# Fitting a minibinder to the UPF0225 protein FHR72_001602

The surface this binder covers on FHR72_001602, a UPF0225 protein from Actinomycetes, is built from a helix, several strands and their surrounding loops. Aromatic and aliphatic side chains form a pocket between helix and strands, flanked by an acidic loop and the acidic tail of the chain shown. The structures and outcomes described here are all computed predictions, and none has been checked in the lab.

Target sequence: MRSNEVCPCGSGTAFGACCLPLHLGERHAASAEQLMRSRYSAYVVGDSAYVWRTWHPRTRPAEVNDLEVTWRRLEILDRVAGQAGDDVGEVEFRAHHRVGVLHERSRFEMRAGRWFYVDGDLLD

Starting binder, 94 residues: QKYNALGISSDTLKILTSSPKGAEAKISNPDIPNKDVRLEYDEKKGELYLSYKDKDGKQTKKITNVSEQRFGNALVVILKLDGEDEPTSLYIKQ

The two are predicted to dock like this:
């Protein structure tokens, strides 16, 4: 993906001004929602290293592999906490692909100044 | 490790053949009930099946292709069912 293309996360801004600086480690997510959007974009562009290192060490899998699923749209449905000064946060989202929708309420934790994905519940 | 014609590892096959009931699995196909659905592996034939009950009784569909991707706490599984035009999505909580 080119830096001047629209960011896959649905922010409406260019990738290079949105999620790319987070993927490059130039910035860290300021909120649980920003982390969720940046992880979604990493799944879209195949940056499995970013997905893995932003996963909380307590819950992360041994490895993250890319597969053939083509994600088309991210829809943020709800946010609970996850702002500057919070220790935890939740983000509910739908991630759309050609043949279905993944619907999850994800949990995030602040650890040593960085937001991490912890786990989540699959919803109908 | 035994691999079927679909190239699925034993560990992945174990995950897929657990009962996809309750909060751990969801199915996108509107013709398949979102509960009492099972993924069954026939070791002798090396074939994977999707089984469920509908108004006509027990149904069994052969799976001809599997693609999978981890996304957060979910394993996203795309199933091609024999005789169906559109793939079926399955979401399994890890």
């Amino acid at each position: 993906m080119r830096s001047n293309e629209v960011c896959p996360c649905g922010s409406g801004t260019a990738f290079g001004a949105c999620c790319l600086p987070l993927h490059l480690g130039e910035r860290h997510a300021a909120s649980a929602e920003q982390l969720m959007r940046s992880r979604y974009s990493a799944y879209v562009v195949g940056d499995s290293a970013y997905v893995w290192r932003t996963w909380h060490p307590r819950t992360r899998p041994a490895e993250v592999n890319d597969l053939e699923v083509t994600w088309r749209r991210l829809e943020i449905l709800d946010r609970v906490a996850g702002q500057a000064g919070d220790d935890v946060g939740e983000v509910e989202f739908r991630a759309h692909h050609r043949v279905g929708v993944l619907h999850e309420r994800s949990r995030f934790e602040m650890r040593a100044g960085r937001w991490f994905y912890v786990d989540g519940d699959l919803l109908d | 490790q035994k691999y079927n014609a679909l190239g699925i590892s034993s560990d992945t096959l174990k995950i897929l053949t657990s009962s996809p009931k309750g909060a751990e699995a969801k199915i996108s196909n509107p013709d398949i009930p979102n509960k009492d659905v099972r993924l069954e592996y026939d070791e002798k034939k090396g074939e994977l099946y999707l089984s469920y009950k509908d108004k006509d009784g027990k149904q069994t569909k052969k799976i001809t292709n599997v693609s999978e991707q981890r996304f957060g706490n979910a394993l996203v599984v795309i199933l091609k069912l024999d005789g169906e035009d559109e793939p079926t999505s399955l979401y399994i909580k890890q």

Each variant makes a few swaps in the template, the best binder so far, and is compared with it. Because the swaps come in groups, explanations are inferences.

## The pocket rim and the target's tail

Q: What does Gly72→Tyr/Tyr91→Leu do to the starting binder?

A: Predicted affinity is about the same, so the template stays. In a binder loop, Tyr72 reaches target Met36, Arg39, Phe93 and Tyr117. On strand 7, however, Leu91 gives up the old tyrosine's hydrogen bonds to target His97 and Val101. Gain and loss may cancel.

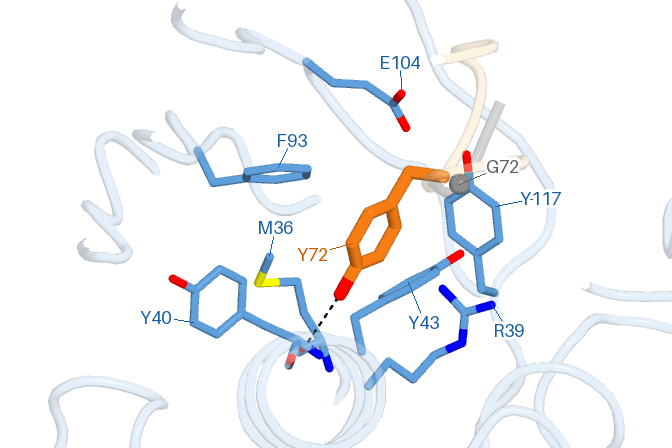
Gly72→Tyr near target Met36, Tyr43 and Tyr117, with the old residue gray, the new one orange and the target blue. Only one of the repeated predictions is pictured each time, with dashes for its possible hydrogen bonds; the text follows the consensus of the predictions, so the two can differ.

Q: How does Lys26→Phe/Glu68→Ala fare?

A: Predicted binding is stronger, and this becomes the template. On strand 1, Phe26 trades a salt bridge with target Asp124 for broader contact along Leu122, Leu123 and Asp124, where the leucines plausibly suit a nonpolar ring. On strand 5, Ala68 sheds a negative charge near the acidic loop, and its backbone hydrogen-bonds to target Asn65.

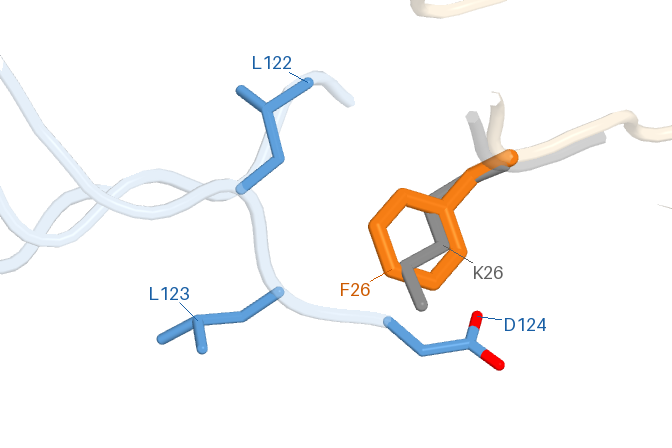
Lys26→Phe beside target Leu122, Leu123 and Asp124.

Q: What about Gln69→Phe/Val76→Leu?

A: Predicted affinity is far lower, and the binder cannot be placed reliably. Its Gln69 had hydrogen-bonded to target Trp71, with Val76 resting against the same ring. Phenylalanine cannot supply that bond, and the larger side chains may crowd the site.

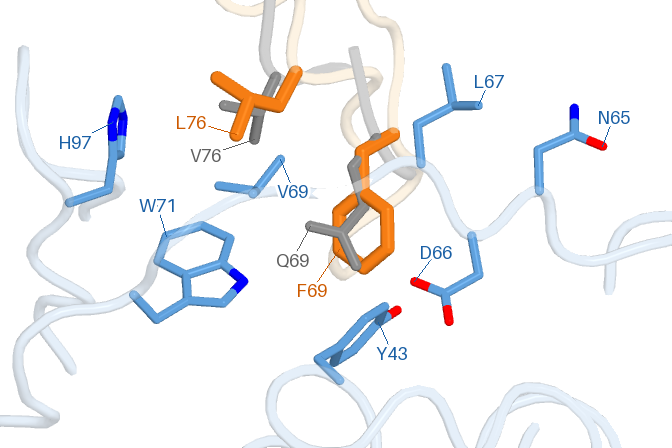
Gln69→Phe/Val76→Leu near target Leu67, Val69 and Trp71.

## The acidic loop, the pocket and the neighboring strands

Q: What follows from Ile8→His/Thr12→Tyr/Ile92→Phe?

A: The trio is predicted to weaken binding greatly. On helix 1, Tyr12 loses threonine's hydrogen bonds to target Asn65 and Glu68, and nearby binder residues also let go of that loop. His8 finds no steady partner, while Phe92 only grazes target Leu122. A bulky ring may fit poorly at position 12.

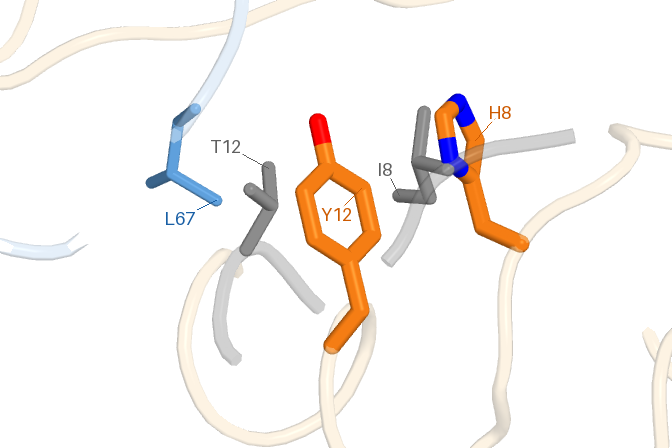
Thr12→Tyr/Ile8→His near target Leu67, with the old binder overlaid on the new pose.

Q: How does Gln69→Asp/Phe71→Ile compare?

A: Predicted binding is much weaker, with no dependable bound arrangement. In the template, Phe71 projects from strand 5 into the pocket of target Met36, Tyr40, Tyr43, Trp71, Phe93 and Leu102. Isoleucine probably fills it poorly, while Asp69 brings negative charge toward the acidic loop.

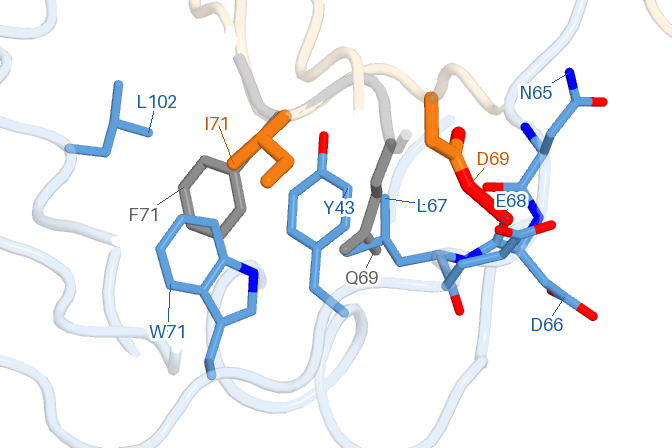
Phe71→Ile/Gln69→Asp near target Tyr43, Leu67 and Trp71.

Q: And Phe71→Asn/Tyr91→Phe?

A: Predicted affinity is far lower, and the binder's placement is uncertain. Small, polar asparagine seems a poor match for the greasy pocket. Phe91 also lacks the hydroxyl that bonded to target His97 and Val101.

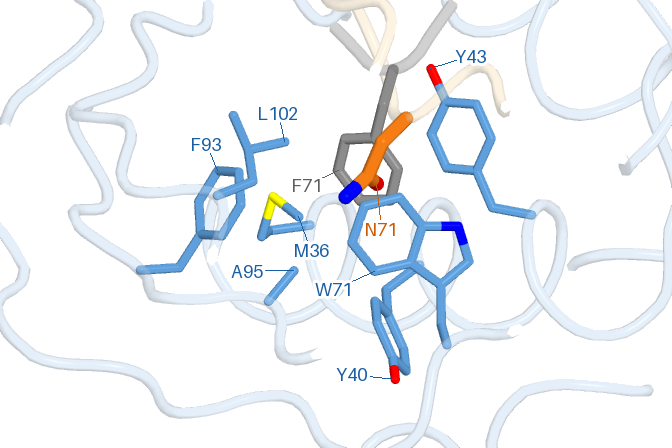
Phe71→Asn overlaid on the earlier pose, among target Tyr40, Trp71 and Phe93.

Q: What happens with Ala68→Glu/Tyr91→Thr?

A: These swaps are predicted to weaken binding. Binder position 68 loses its backbone bond to target Asn65 and puts a carboxylate near the target's own Glu68, which may repel it. Thr91 touches target Leu122 but loses the tyrosine's hydrogen bonds.

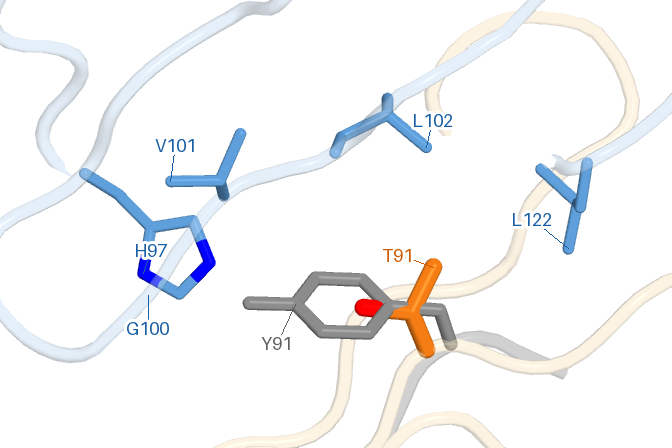
Tyr91→Thr near target His97, Val101 and Leu122.

Q: Where does Thr12→Ser/Tyr91→Ser lead?

A: Predicted affinity is higher, and both swaps carry forward. Ser12 hydrogen-bonds to target Asp66 and lies against Leu67, while binder Ala68 pairs backbone to backbone with target Glu68. Ser91 makes only glancing contact, so the tyrosine's bonds appear dispensable here. A better seat on the acidic loop may explain the gain.

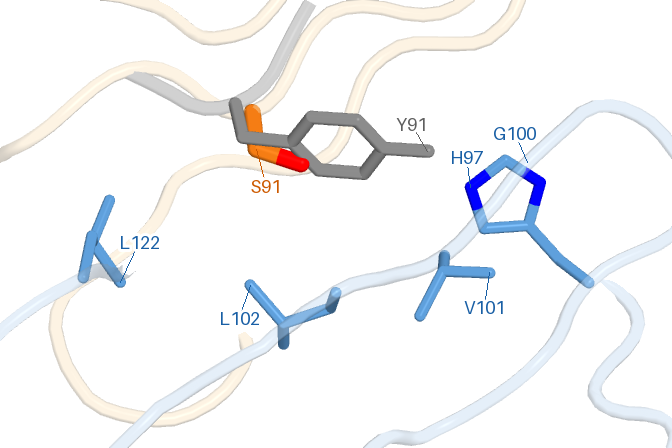
Tyr91→Ser near target His97, Leu102 and Leu122.

## The target's last strand and its surroundings

Q: What is the effect of Tyr3→His/Glu24→Lys/Asn73→Ser?

A: The combination is predicted to strengthen binding and becomes the template. All three swaps lie in binder loops. Ser73 keeps the bonds to target Glu104, Tyr117 and Gly120, and its hydroxyl adds one to Glu104. Lys24 bonds to the backbone of target Leu122, and its charge may suit the acidic tail. His3 gives up a bond to target Asp66.

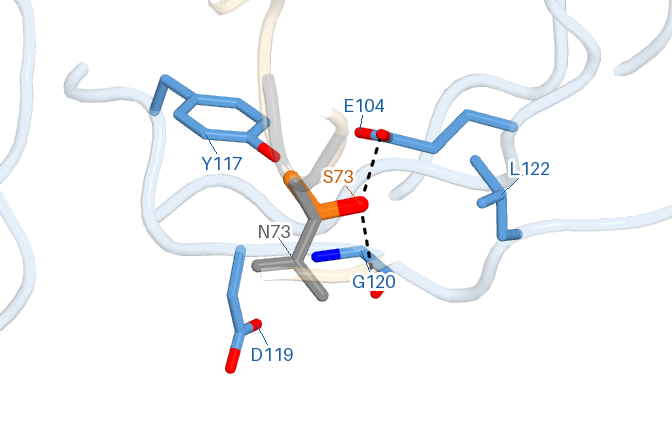
Asn73→Ser among target Glu104, Tyr117 and Gly120.

Q: How does Phe71→Met/Ala74→Tyr turn out?

A: Predicted binding is far weaker. Met71 stays in the pocket but no longer reaches target Met36, Phe93 or Ala95, suggesting that shape matters as well as greasiness. On strand 6, Tyr74 gains contacts around target Leu122, yet binder Phe26 loses its hold on Leu123 and Asp124 in the tail.

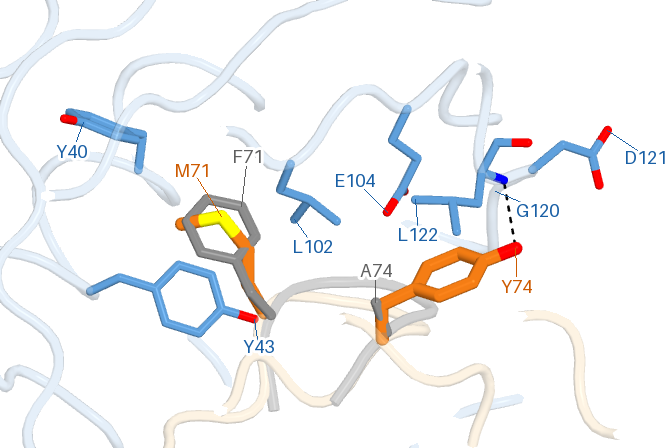
Phe71→Met/Ala74→Tyr near target Tyr43, Leu102 and Leu122.

Q: What comes of Phe26→Glu/Pro87→Val/Ile92→Met?

A: This variant has much lower predicted affinity. Glu26 leaves the tail for target Val101, perhaps repelled by Asp124, and binder Lys24 loses its bond to target Leu122. Binder positions 87 and 92 keep their previous contacts.

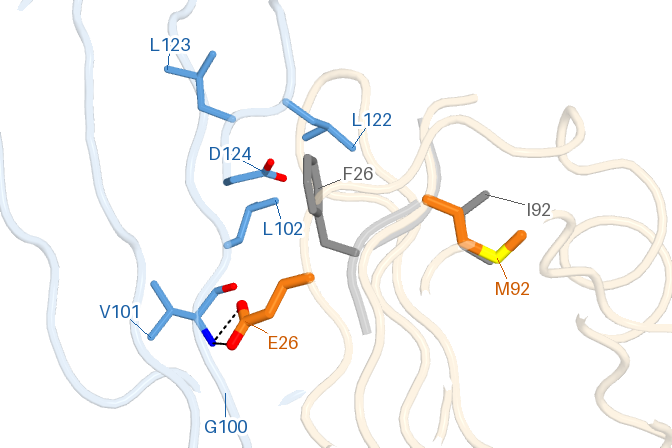
Phe26→Glu/Ile92→Met near target Val101, Leu122 and Asp124.

Q: What about Ala68→Ile/Ser73→Gly/Ser91→Lys?

A: Together they are predicted to weaken binding sharply. Gly73 keeps its backbone bonds but has no hydroxyl for target Glu104 and Gly120, and the grip on the tail loosens. New bonds from Ile68 to target Asn65 and Glu68, and from Lys91 to target Val101, apparently cannot compensate.

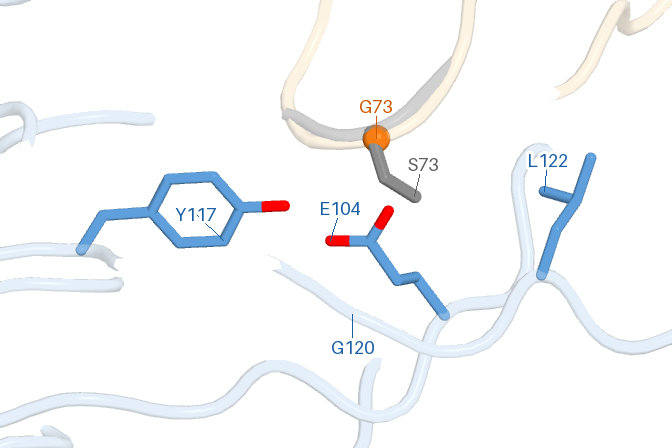
Ser73→Gly beside target Glu104, Tyr117 and Gly120.

## The binder's sheet and the edges of the site

Q: How does Arg70→Ile/Phe71→Glu/Ile78→Met fare?

A: Predicted affinity is far lower, and no convincing complex emerges. Burying Glu71 in the nonpolar pocket would probably be costly. The other swaps replace Arg70, which lay against target Trp55, and Ile78, which covered target Val69, His97 and Val99.

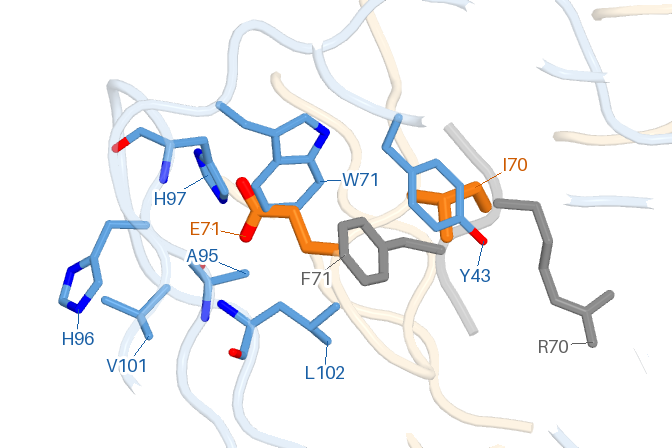
Phe71→Glu/Arg70→Ile overlaid on the earlier pose, near target Tyr43, Trp71 and Leu102.

Q: What does Arg70→Gly/Gly72→Ser/Ser89→Val do?

A: It makes predicted binding much weaker. Gly70 loses both the contact with target Trp55 and the backbone bond to Tyr43, and glycine may loosen strand 5 beside binder Phe71. Ser72 retains its own backbone bond to target Tyr43, while Val89 adds contact with target His97.

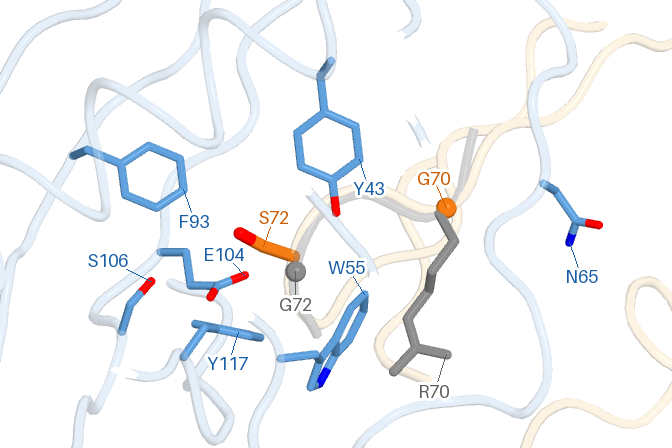
Gly72→Ser/Arg70→Gly near target Tyr43, Trp55 and Tyr117.

Q: And Phe26→Val/Asp31→Asn/Ala68→Glu?

A: Predicted affinity is much lower. The smaller Val26 no longer reaches target Leu123, and Asn31 makes no steady contact. Binder Glu68 forms a backbone bond to target Glu68, but helix 1 loses contact with target Asn65 and Leu67. Less coverage of the tail and charge repulsion could both contribute.

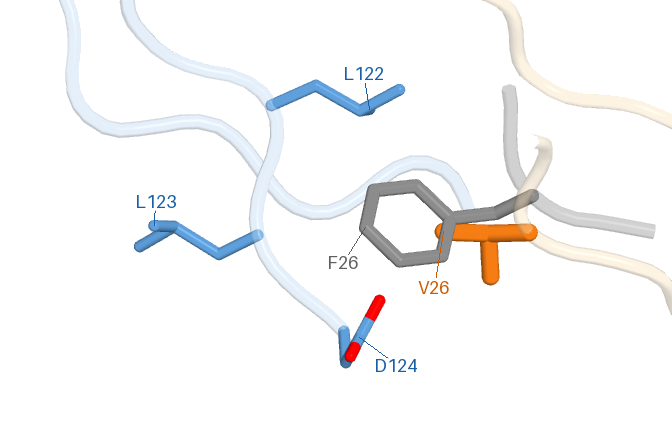
Phe26→Val beside target Leu122, Leu123 and Asp124.

Q: How does Ser89→Ala/Lys93→Leu, on strand 7, compare?

A: Predicted binding is weaker. Ala89 still touches target Val99, and Leu93 still meets target Leu122. Leucine cannot make lysine's bond to the backbone of target Gly120, however, and binder Ser73 switches its side-chain bond from target Glu104 to Tyr117. These polar changes may account for the drop.

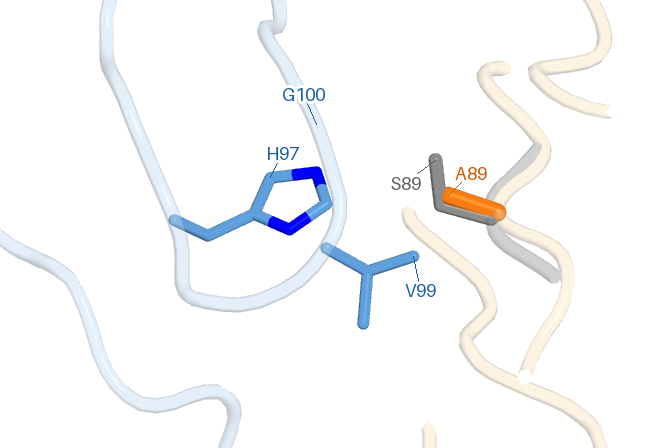
Ser89→Ala near target His97, Val99 and Gly100.

Q: What happens with Ala68→Glu/Ser73→Asn/Leu79→Phe?

A: The set is predicted to weaken binding greatly. Asn73 bonds to target Tyr117 and Gly120 but loses Glu104, and neither binder Glu68 nor Phe79 finds a lasting partner. Helix 1 again loses contacts with the acidic loop, consistent with an unwelcome negative charge nearby.

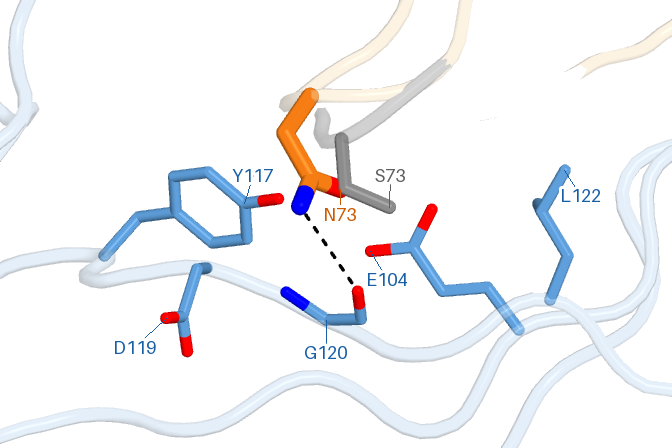
Ser73→Asn among target Glu104, Tyr117 and Asp119.

Q: What results from Phe71→Leu/Ile78→Ser?

A: Predicted affinity is far lower, leaving no trustworthy arrangement to inspect. Leu71 is nonpolar but lacks the broad, flat ring, and Ser78 offers little to cover target Val69 and Val99. Both probably leave nonpolar surface unfilled.

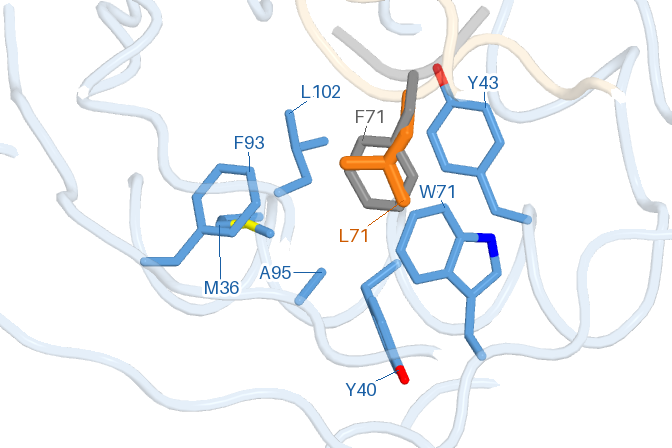
Phe71→Leu among target Met36, Tyr43, Trp71 and Phe93.

Q: How does Ile15→Ser/Arg70→Val/Ile92→Val turn out?

A: Predicted binding is much weaker. On helix 1, Ser15 loses contact with target Asn65. Val70 still meets target Trp55 but drops the backbone bond to Tyr43, while position 92 remains marginal. A new salt bridge from binder Lys24 to target Asp124 seems too little to offset these losses.

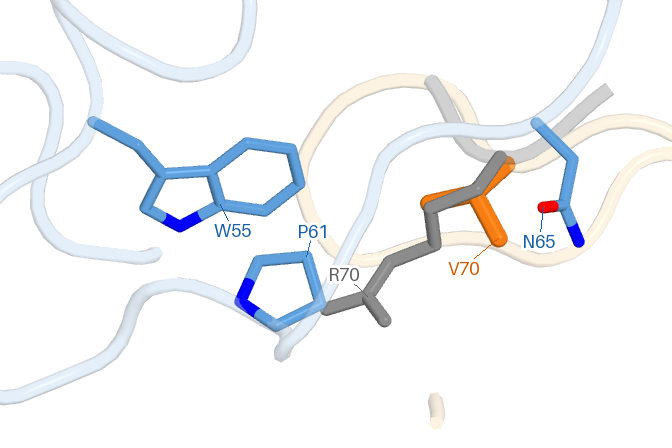
Arg70→Val near target Trp55, Pro61 and Asn65.

## The whole interface

The best design carries Tyr3→His/Thr12→Ser/Glu24→Lys/Lys26→Phe/Glu68→Ala/Asn73→Ser/Tyr91→Ser. Its predicted affinity is far higher than the starting binder's, and its interface is modelled with confidence.

Final sequence: QKHNALGISSDSLKILTSSPKGAKAFISNPDIPNKDVRLEYDEKKGELYLSYKDKDGKQTKKITNVSAQRFGSALVVILKLDGEDEPTSLSIKQ

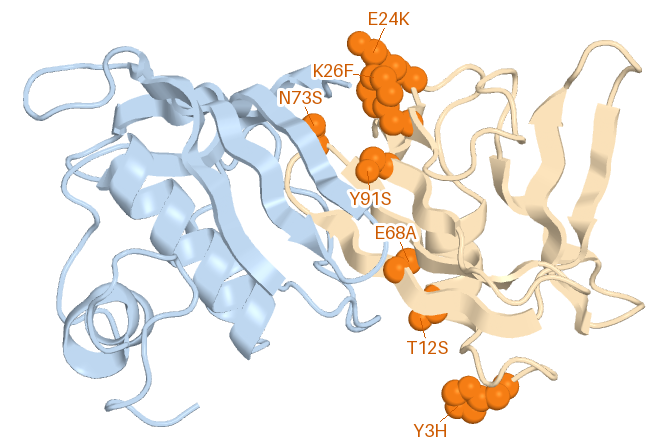
The final complex, with the target pale blue, the binder pale orange and the side chains changed from the start as orange spheres.

The predictions favor phenylalanine at binder position 71, filling the aromatic pocket. Every variant replacing it has far weaker predicted binding, although each also carries another swap. Around it, they favor Gln69 bonding to target Trp71, Arg70 lying against target Trp55, and Val76 and Ile78 covering the adjacent nonpolar surface.

Toward the target's tail, the favored binder has an aromatic ring at 26, lysines at 24 and 93 for backbone carbonyls, and serine at 73 for target Glu104. Along the acidic loop, it has a small hydroxyl at 12, isoleucine at 15 and alanine at 68. Position 91 can be small.

The predictions argue against negative charge at binder positions 26 and 68, bulk at 12, and polar or aliphatic replacements at 71. Extra contacts elsewhere do not appear to make up for a poorly filled pocket or a loosened hold on its flanks.